Among the strands of this site sat one aromatic side chain on a loop, a phenylalanine, with a glutamine beside it and a lysine close by in sequence. An aromatic ring of this kind offers a binder a broad nonpolar surface, while its neighbors can take part in polar or charged contacts. The target was a YbjN domain-containing protein from Butyricicoccus, and the binder was a minibinder of 83 residues. The structures and binding outcomes described here were all computed, not measured.

The target chain read: MNQSAEAFIERLQRHDIKYMENPQPDGSHYVAVELAGNDGSLYNVVMVFGADGTEFRIRIFQLGKVPKDRVRPMLRTLNEINEAYAWLRFYIDSDSEVAAAMDAVITPGTAARVCWEMLRRAFSVLDEVQAKIDGVLK

The starting binder read: SEEELRALLDRVEKRFNFSSSMRAAFEASKDKIIAEIIARRRKGGSFSEEDVISTIKFFFLQFKYDYHRNGGGGDKELRIRLQ

The two are predicted to dock like this:
């Protein structure tokens, strides 16, 4: 049982957030939520709790497929976003898609508050920058 | 049915840009994903087509994370530096 994941899941339940979870045999724990952006796009947010309950990772995938001729302008735009915004880091992953990530050190006693706040801040940044990312892919 | 689940799984897979090697690795996991969806459905409650699609997407995203973490090296940099 991952105590940090369970504490965060209890927080999601109190906020009536629909989520999916998948505990792993090694004690790590996956939690996913879908968040709707301003334009109705769905963000699939994957959250990973390390086996000992001290690591928390947010990963957001599929923020835009980047054709080869758009890689350089996308890298420039993502660099500007990374300079201007805290919390999430944005990158082009090995599947040629824009992704975002955030990482933290937690404890079971801090997990519910910290992970909830990080999810809120991740969504806020994502919702602010998605139009810039989409604009490069036009 | 299992046949319907495979069709939905294939439909969702088309929305993911897996490389050929990643697709090959994912193919080995499909039976486990189908079995897990069936097990979750057996636990009761309504399990709409939308719920099945959302569950399949979750397993694809988990697989994408696991594949890239193991091959992409994010955590390996942290572990190497703590030696």
């Amino acid at each position: 049982m991952n105590q940090s994941a369970e504490a965060f899941i209890e927080r999601l339940q109190r906020h009536d957030i629909k989520y999916m979870e998948n505990p792993q045999p090694d004690g790590s724990h996956y939690v996913a939520v879908e968040l709707a952006g301003n334009d109705g796009s769905l963000y699939n947010v994957v959250m990973v709790f390390g086996a000992d309950g001290t690591e928390f990772r947010i990963r957001i995938f599929q923020l835009g497929k980047v054709p080869k001729d758009r890689v350089r302008p996308m890298l420039r735009t993502l660099n500007e976003i990374n300079e201007a915004y805290a919390w999430l880091r944005f990158y082009i992953d090995s599947d040629s898609e824009v992704a975002a990530a955030m990482d933290a050190v937690i404890t079971p006693g801090t997990a519910a508050r910290v992970c909830w706040e990080m999810l809120r801040r991740a969504f806020s940044v994502l919702d602010e920058v998605q139009a810039k990312i989409d604009g490069v892919l036009k | 049915s299992e046949e319907e689940l495979r069709a939905l799984l294939d439909r969702v897979e088309k929305r993911f840009n897996f490389s050929s090697s990643m697709r090959a690795a994912f193919e080995a996991s499909k039976d486990k994903i189908i079995a897990e969806i069936i097990a979750r459905r057996r636990k009761g409650g309504s399990f709409s087509e939308e719920d099945v699609i959302s569950t399949i997407k979750f397993f694809f995203l988990q697989f994408k994370y696991d594949y890239h973490r193991n091959g992409g090296g994010g955590d390996k940099e942290l572990r190497i530096r703590l030696q």

The phenylalanine was the target's Phe61, followed by Gln62 and Lys65. Beside this loop ran strands carrying Tyr30, Ala32, Asn44, Val46 and Val48, and at one edge lay an acidic stretch, Asp93, Asp95 and Glu97. The binder met this surface mainly with its third helix. There Phe58 covered the target's Met20, Glu21, Asn22, Tyr30 and Ala32, Leu61 sat against Asn44, Val46 and Phe61, and Lys64 formed salt bridges with the acidic stretch. The loop after the first helix reached the target's Gln62 and Lys65.

The first mutant carried R15T, at the end of the binder's first helix. Arg15 touched the target only through its backbone, which hydrogen-bonded to the target's Gln62. Given R15T, the mutant was expected to surpass the starting design in binding the target, and it became the current lead. Thr15 kept the same backbone hydrogen bond. Elsewhere, the binder's Ser54 gained a hydrogen bond to the target's Glu34, while Lys57 lost its salt bridge with that residue. The contacts did not fully explain the gain; perhaps a long, charged side chain was simply not needed here.

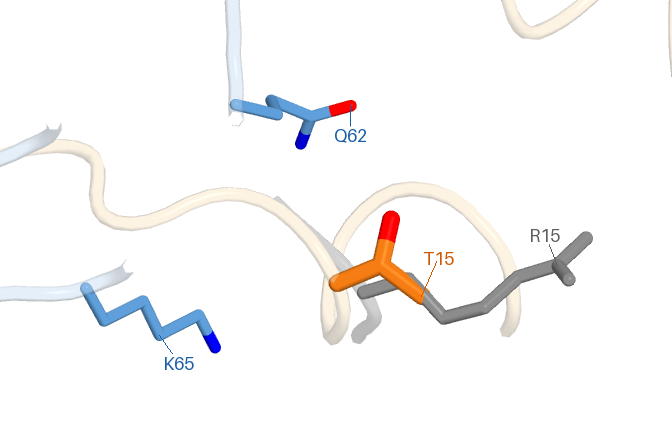
Close-up of R15T, with the old side chain in gray, the new one in orange and the target's Gln62 and Lys65 in blue. Here and below, any dashes link polar atoms that lie close in one sampled model; the discussion ignores those that don't recur across predictions.

The next mutant combined F18I, in the loop after the first helix, with F58L, in the third helix. Phe18 made only slight contact with the target's Asp95, whereas Phe58 covered Met20, Glu21, Asn22, Tyr30 and Ala32. Relative to the current lead, the pair was predicted to make the interaction neither stronger nor weaker, so neither mutation was carried forward. Leu58 kept all of its predecessor's contacts except Tyr30, and Ile18 held no steady contact. The binder also shifted its position on the target. A plausible reading is that leucine, still nonpolar, preserved most of what the phenylalanine supplied.

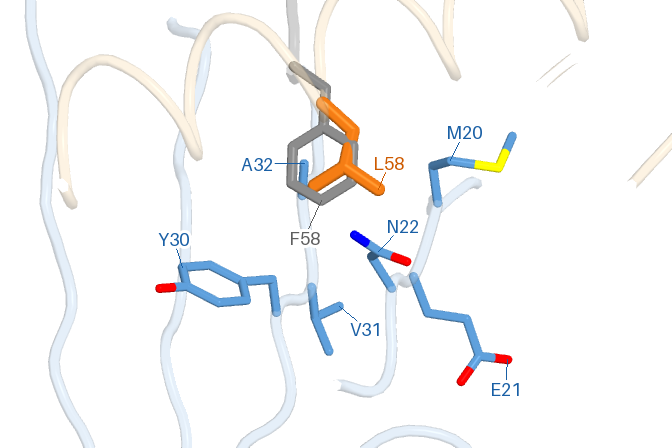
Close-up of F58L, with the target's Met20, Glu21, Asn22, Tyr30, Val31 and Ala32.

F16W exchanged one aromatic residue for a larger one in the loop after the first helix, where Phe16 rested on the target's Gln62. Binding to the target was predicted to be diminished by it, and the current lead stood. Trp16 still rested on Gln62, but the binder shifted, and contacts made by other residues disappeared: the backbone hydrogen bond from Thr15 to Gln62, and Ser54's contacts with Met20 and Glu34. The extra bulk of tryptophan may have been more than this spot could accommodate.

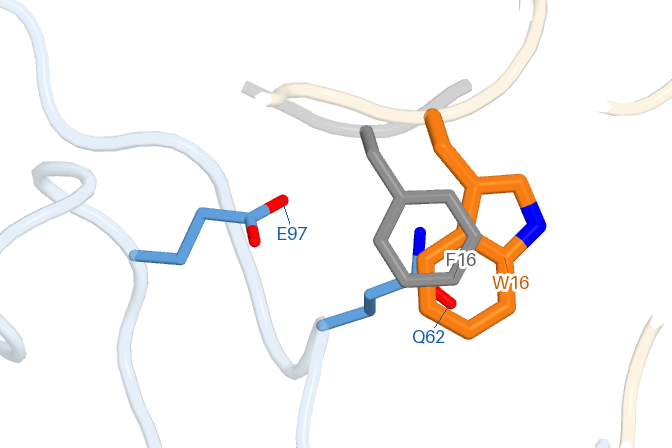
Close-up of F16W, with the target's Gln62 and Glu97.

Another double mutant joined R40M, in the second helix, to R79F, in the loop near the end of the chain. The side chain of Arg40 hydrogen-bonded to the backbone of the target's Glu21. Arg79 formed a salt bridge with the target's Asp26, and its backbone hydrogen-bonded to Asn22 and Gln24. Adding both mutations was predicted to make binding no different, and the lead was kept. Met40 had no steady contact, and Phe79 retained only the backbone hydrogen bond to Asn22. The lost polar contacts may have contributed little, although with two mutations together, opposing effects could also have cancelled.

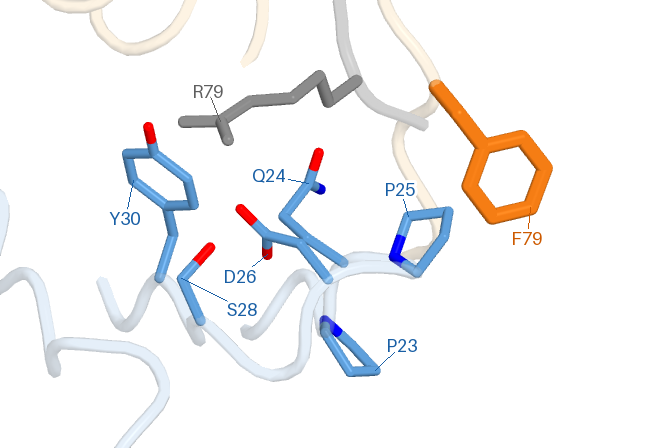
Close-up of R79F, with the target's Pro23, Gln24, Pro25, Asp26, Ser28 and Tyr30.

D66E lengthened an acidic side chain in the third helix. Asp66 hydrogen-bonded to the target's Tyr30. With D66E applied, contact with the target was predicted to strengthen, and the mutation was carried forward alongside R15T. Glu66 kept the hydrogen bond and also lay against Tyr30, while the binder's Gln62 gained a hydrogen bond to the target's Gln24. The likely reason is reach: glutamate carries the same charge as aspartate on a longer chain.

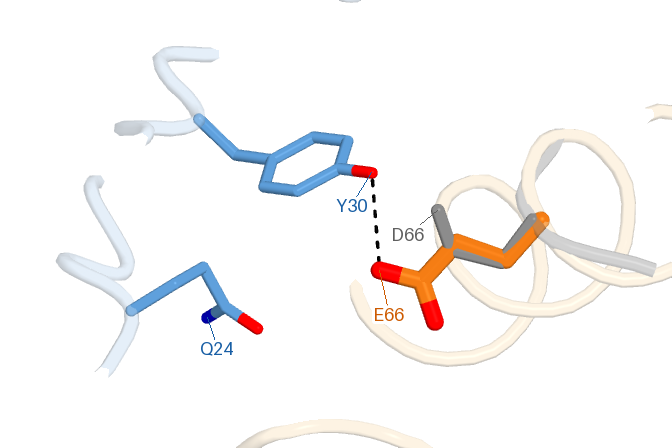
Close-up of D66E, with the target's Gln24 and Tyr30.

S46D placed a negative charge in the loop between the second and third helices, where Ser46 made no steady contact with the target. Given S46D, the mutant was expected to roughly equal the current lead in binding, and the lead was unchanged. Asp46 made no steady contact either, which fits a position lying away from the interface.

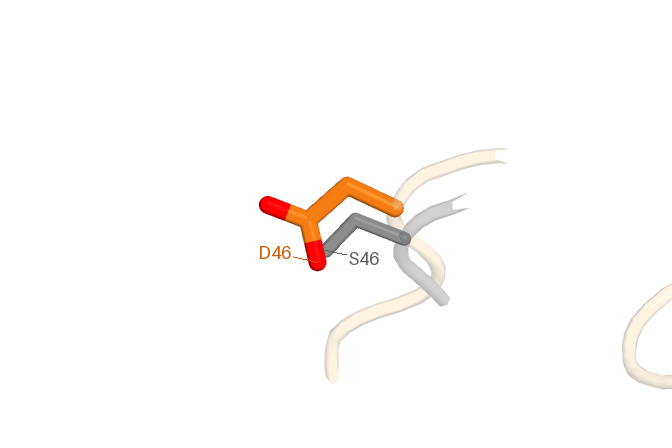
Close-up of S46D, where no target residue lies close enough to be drawn.

L61S replaced a nonpolar residue in the third helix with a small polar one. Leu61 sat against the target's Asn44, Val46 and Phe61. Relative to the current lead, L61S was predicted to make the interaction weaker, and it was set aside. Ser61 touched only Phe61. The binder's Phe58 now reached Val46, and Thr15 gained a hydrogen bond to the target's Gln62, but these did not make up the difference. Serine probably offered too little nonpolar surface to Val46 and Phe61.

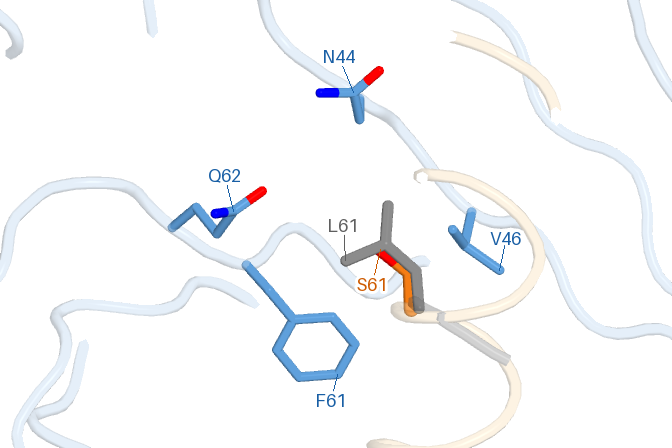
Close-up of L61S, with the target's Asn44, Val46, Phe61 and Gln62.

R69Q removed a positive charge near the end of the third helix. Arg69 lay close to the target's Arg57, a pairing of like charges that would be expected to repel. Binding was nevertheless predicted to be essentially unaffected by R69Q, and the lead stayed in place. Gln69 made only slight contact with Arg57. The repulsion it relieved may have been weak to begin with.

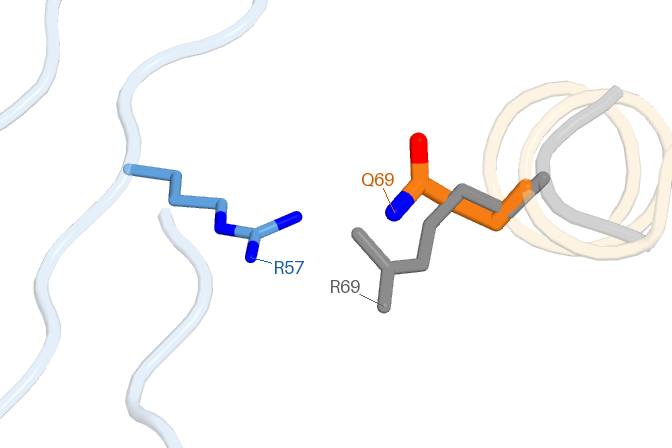
Close-up of R69Q, with the target's Arg57.

T15S returned to the end of the first helix, where Thr15 hydrogen-bonded to the target's Gln62 through its backbone. Adding T15S was predicted to make binding no different, and threonine was retained. Ser15 made the same backbone hydrogen bond. Since both residues are small and carry a hydroxyl group, the similarity is unsurprising.

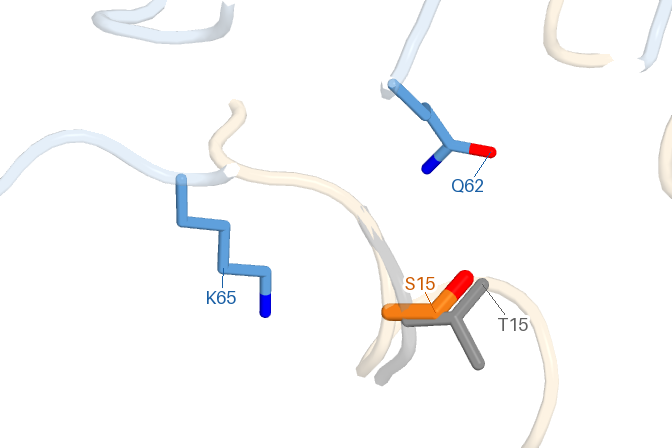
Close-up of T15S, with the target's Gln62 and Lys65.

D51S removed a negative charge at the beginning of the third helix, where Asp51 formed a salt bridge with the target's Lys18. With D51S applied, the hold on the target was predicted to persist essentially unchanged, so the current lead remained. Ser51 had no steady contact. The salt bridge was lost without a clear penalty, which suggests that it contributed little.

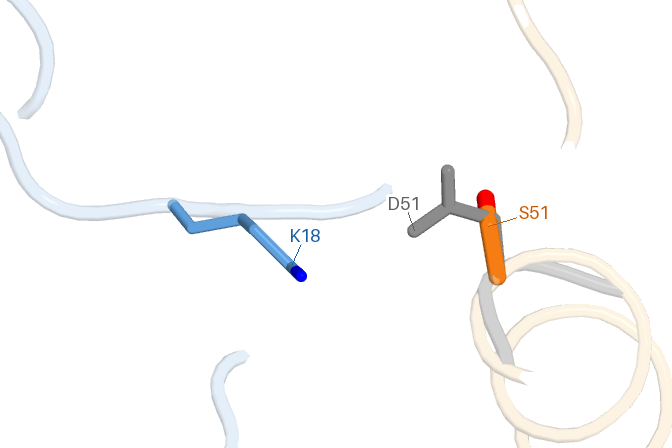
Close-up of D51S, with the target's Lys18.

F58Q put a polar side chain at the center of the third helix's contact surface, where Phe58 covered the target's Met20, Glu21, Asn22, Tyr30 and Ala32. Given F58Q, the mutant was expected to fall far short of the current lead in binding the target, and it was not carried forward. Gln58 touched only Met20 and Ala32. Three contacts by other residues were also lost: Ser54 with Glu34, the binder's Phe59 with Asn22, and the binder's Gln62 with the target's Gln24. The likely cause is that a polar amide was a poor match for the nonpolar side chains in this patch.

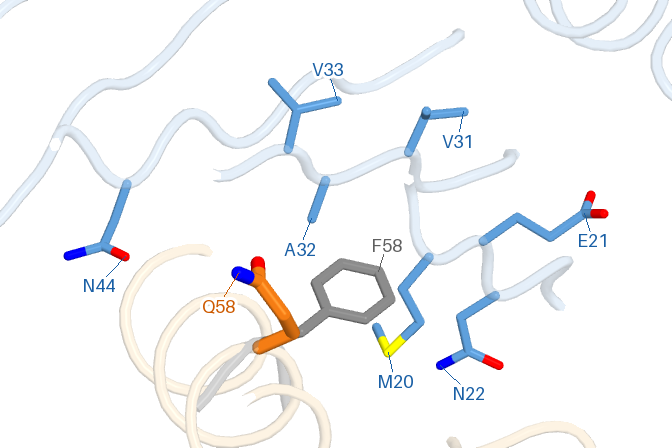
Close-up of F58Q, with the target's Met20, Glu21, Asn22, Val31, Ala32, Val33 and Asn44.

I38A, in the second helix, was then paired with Q62V, in the third. Ile38 had no steady contact with the target. The binder's Gln62 hydrogen-bonded to the target's Asn22 and Gln24 and lay against Tyr30. Relative to the current lead, the pair was predicted to make the interaction weaker, and neither mutation was kept. Val62 still lay against Tyr30 but lost both hydrogen bonds, and the binder's Phe59 lost its contact with Asn22. Valine cannot form side-chain hydrogen bonds, a probable part of the cost, but this mutant alone could not separate the two mutations.

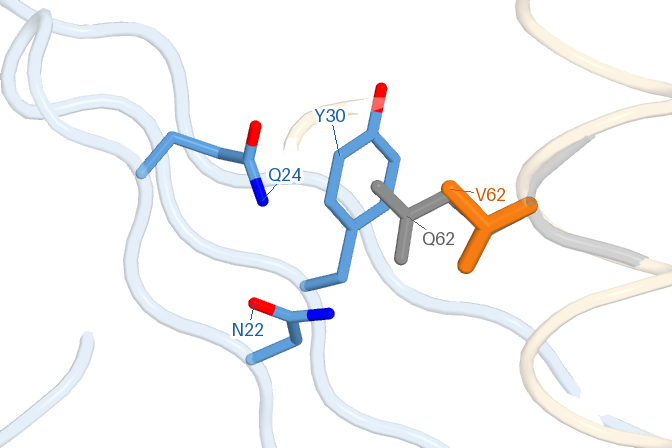
Close-up of Q62V from the double mutant, with the target's Asn22, Gln24 and Tyr30.

Q83M changed the last residue of the binder, where Gln83 had no steady contact with the target. Binding was predicted to be essentially unaffected by Q83M, and the lead did not change. Met83 did come to rest against the target's Pro23. One new nonpolar contact at the end of the chain was evidently worth little in the prediction.

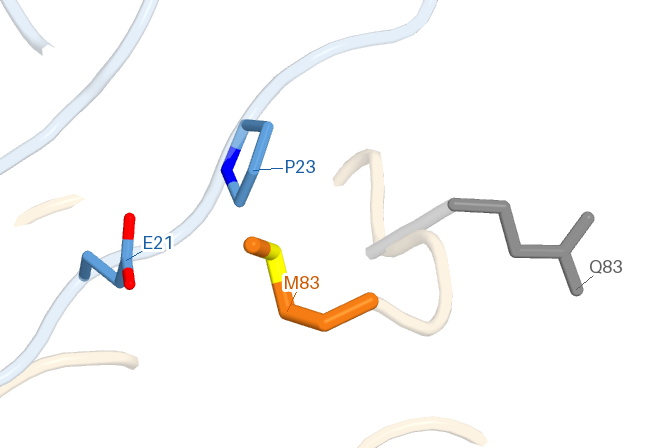
Close-up of Q83M, with the old binder laid onto the new pose and the target's Glu21 and Pro23.

Q62V was also made alone, replacing the same glutamine with its hydrogen bonds to Asn22 and Gln24 and its contact with Tyr30. Adding it was predicted to make binding weaker, and the glutamine was kept. Val62 again touched only Tyr30, and Ser54 lost its hydrogen bond to Glu34. Q62V was therefore costly without I38A, most likely because valine could not replace the lost hydrogen bonds. The separate effect of I38A remained unknown.

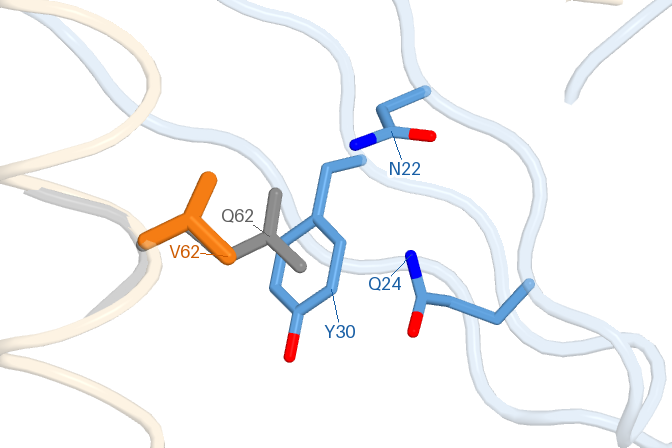
Close-up of Q62V made alone, with the target's Asn22, Gln24 and Tyr30.

L82D swapped a nonpolar residue for a charged one in the loop at the end of the chain. Leu82 had no steady contact with the target. With L82D applied, binding was predicted to persist essentially unchanged, and the lead was retained. Asp82 had no steady contact either, so the position appeared to lie outside the working interface.

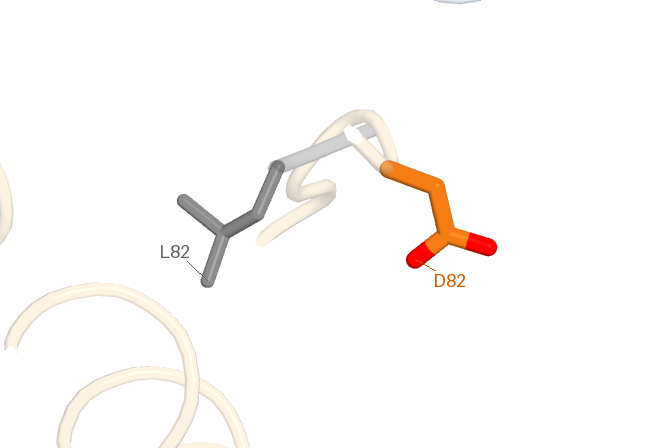
Close-up of L82D, with the old binder laid onto the new pose and no target residue close enough to be drawn.

F58M revisited the center of the third helix, replacing the phenylalanine that covered Met20, Glu21, Asn22, Tyr30 and Ala32 with a flexible nonpolar residue. Given F58M, the mutant was expected to roughly equal the current lead in binding, and phenylalanine stayed. Met58 kept every contact but the one with Tyr30. Ser54 lost its hydrogen bond to Glu34, while the binder's Lys57 gained a salt bridge with that same residue. Nonpolar character seemed to matter more here than an aromatic ring.

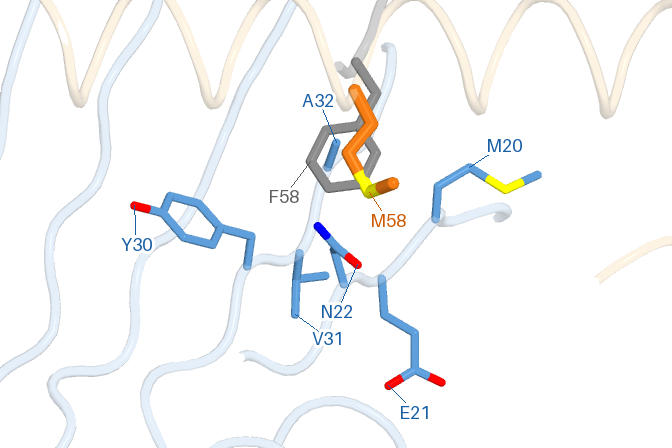
Close-up of F58M, with the target's Met20, Glu21, Asn22, Tyr30, Val31 and Ala32.

A further double mutant combined M22K, at the start of the second helix, with H68D, in the third. Met22 lay against the target's Asp95, and His68 hydrogen-bonded to Ser94 and Asp95. Relative to the current lead, the pair was predicted to make the interaction stronger, and both mutations were carried forward. Lys22 formed a salt bridge with Asp95 and a hydrogen bond to Ser94. Asp68 kept a hydrogen bond to Ser94 but sat near Asp93 and Asp95, a pairing of like charges. The binder's Phe18 also came to rest against Asp95. The new salt bridge is a reasonable explanation, but the two mutations were never separated.

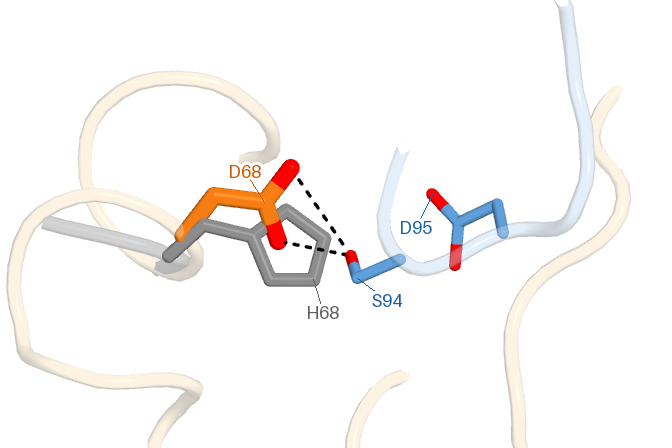
Close-up of H68D, with the target's Ser94 and Asp95.

This mutant was the best design overall. It carried R15T, D66E, M22K and H68D, and was predicted to bind far better than the starting design.

The final binder read: SEEELRALLDRVEKTFNFSSSKRAAFEASKDKIIAEIIARRRKGGSFSEEDVISTIKFFFLQFKYEYDRNGGGGDKELRIRLQ

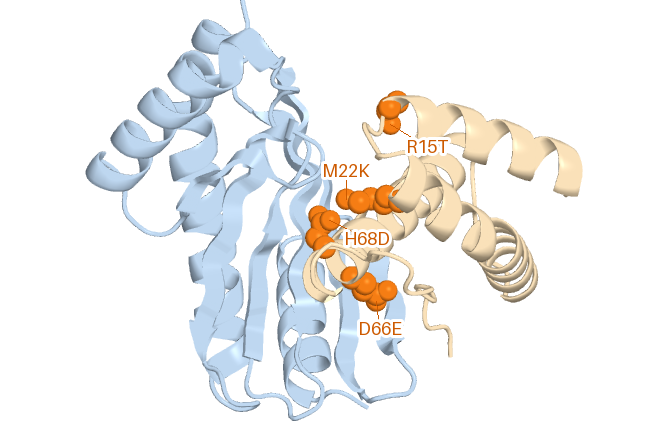
The whole final complex, with the target in pale blue, the binder in pale orange and the side chains that differ from the start shown as orange spheres.

Taken together, the predictions favored a binder whose third helix carried the interface. Position 58 called for a sizeable nonpolar side chain over the target's Met20 and Ala32: phenylalanine and methionine were predicted to serve about equally, leucine appeared to serve as well, though it was tested only alongside F18I, and glutamine was strongly disfavored. Position 61 favored leucine against Val46 and Phe61, and serine was a poor substitute. Position 62 favored glutamine, which could hydrogen-bond to Asn22 and Gln24 while lying against Tyr30; valine kept only the last of these contacts. At position 66, glutamate was preferred to aspartate beside Tyr30.

Around this core, position 16 favored phenylalanine over the bulkier tryptophan, and position 15 favored a small residue, threonine or serine, over arginine. The acidic stretch appeared to welcome a positive charge at position 22, though that lesson is shared with the change at position 68, and an aspartate there should not be assumed helpful by itself. Lys64 and Tyr65 made extensive contacts in both the first and final models, but they were never varied, so their importance is only inferred.

Other positions were forgiving. Losing the salt bridge at position 51 or the like-charge pairing at position 69 changed little, as did changes at positions 46, 82 and 83. The predictions therefore favored keeping nonpolar surface at positions 58 and 61 and hydrogen-bonding ability at position 62, and avoiding polar replacements in the first case and nonpolar ones in the second. They also cautioned against judging a mutation by its number of contacts alone.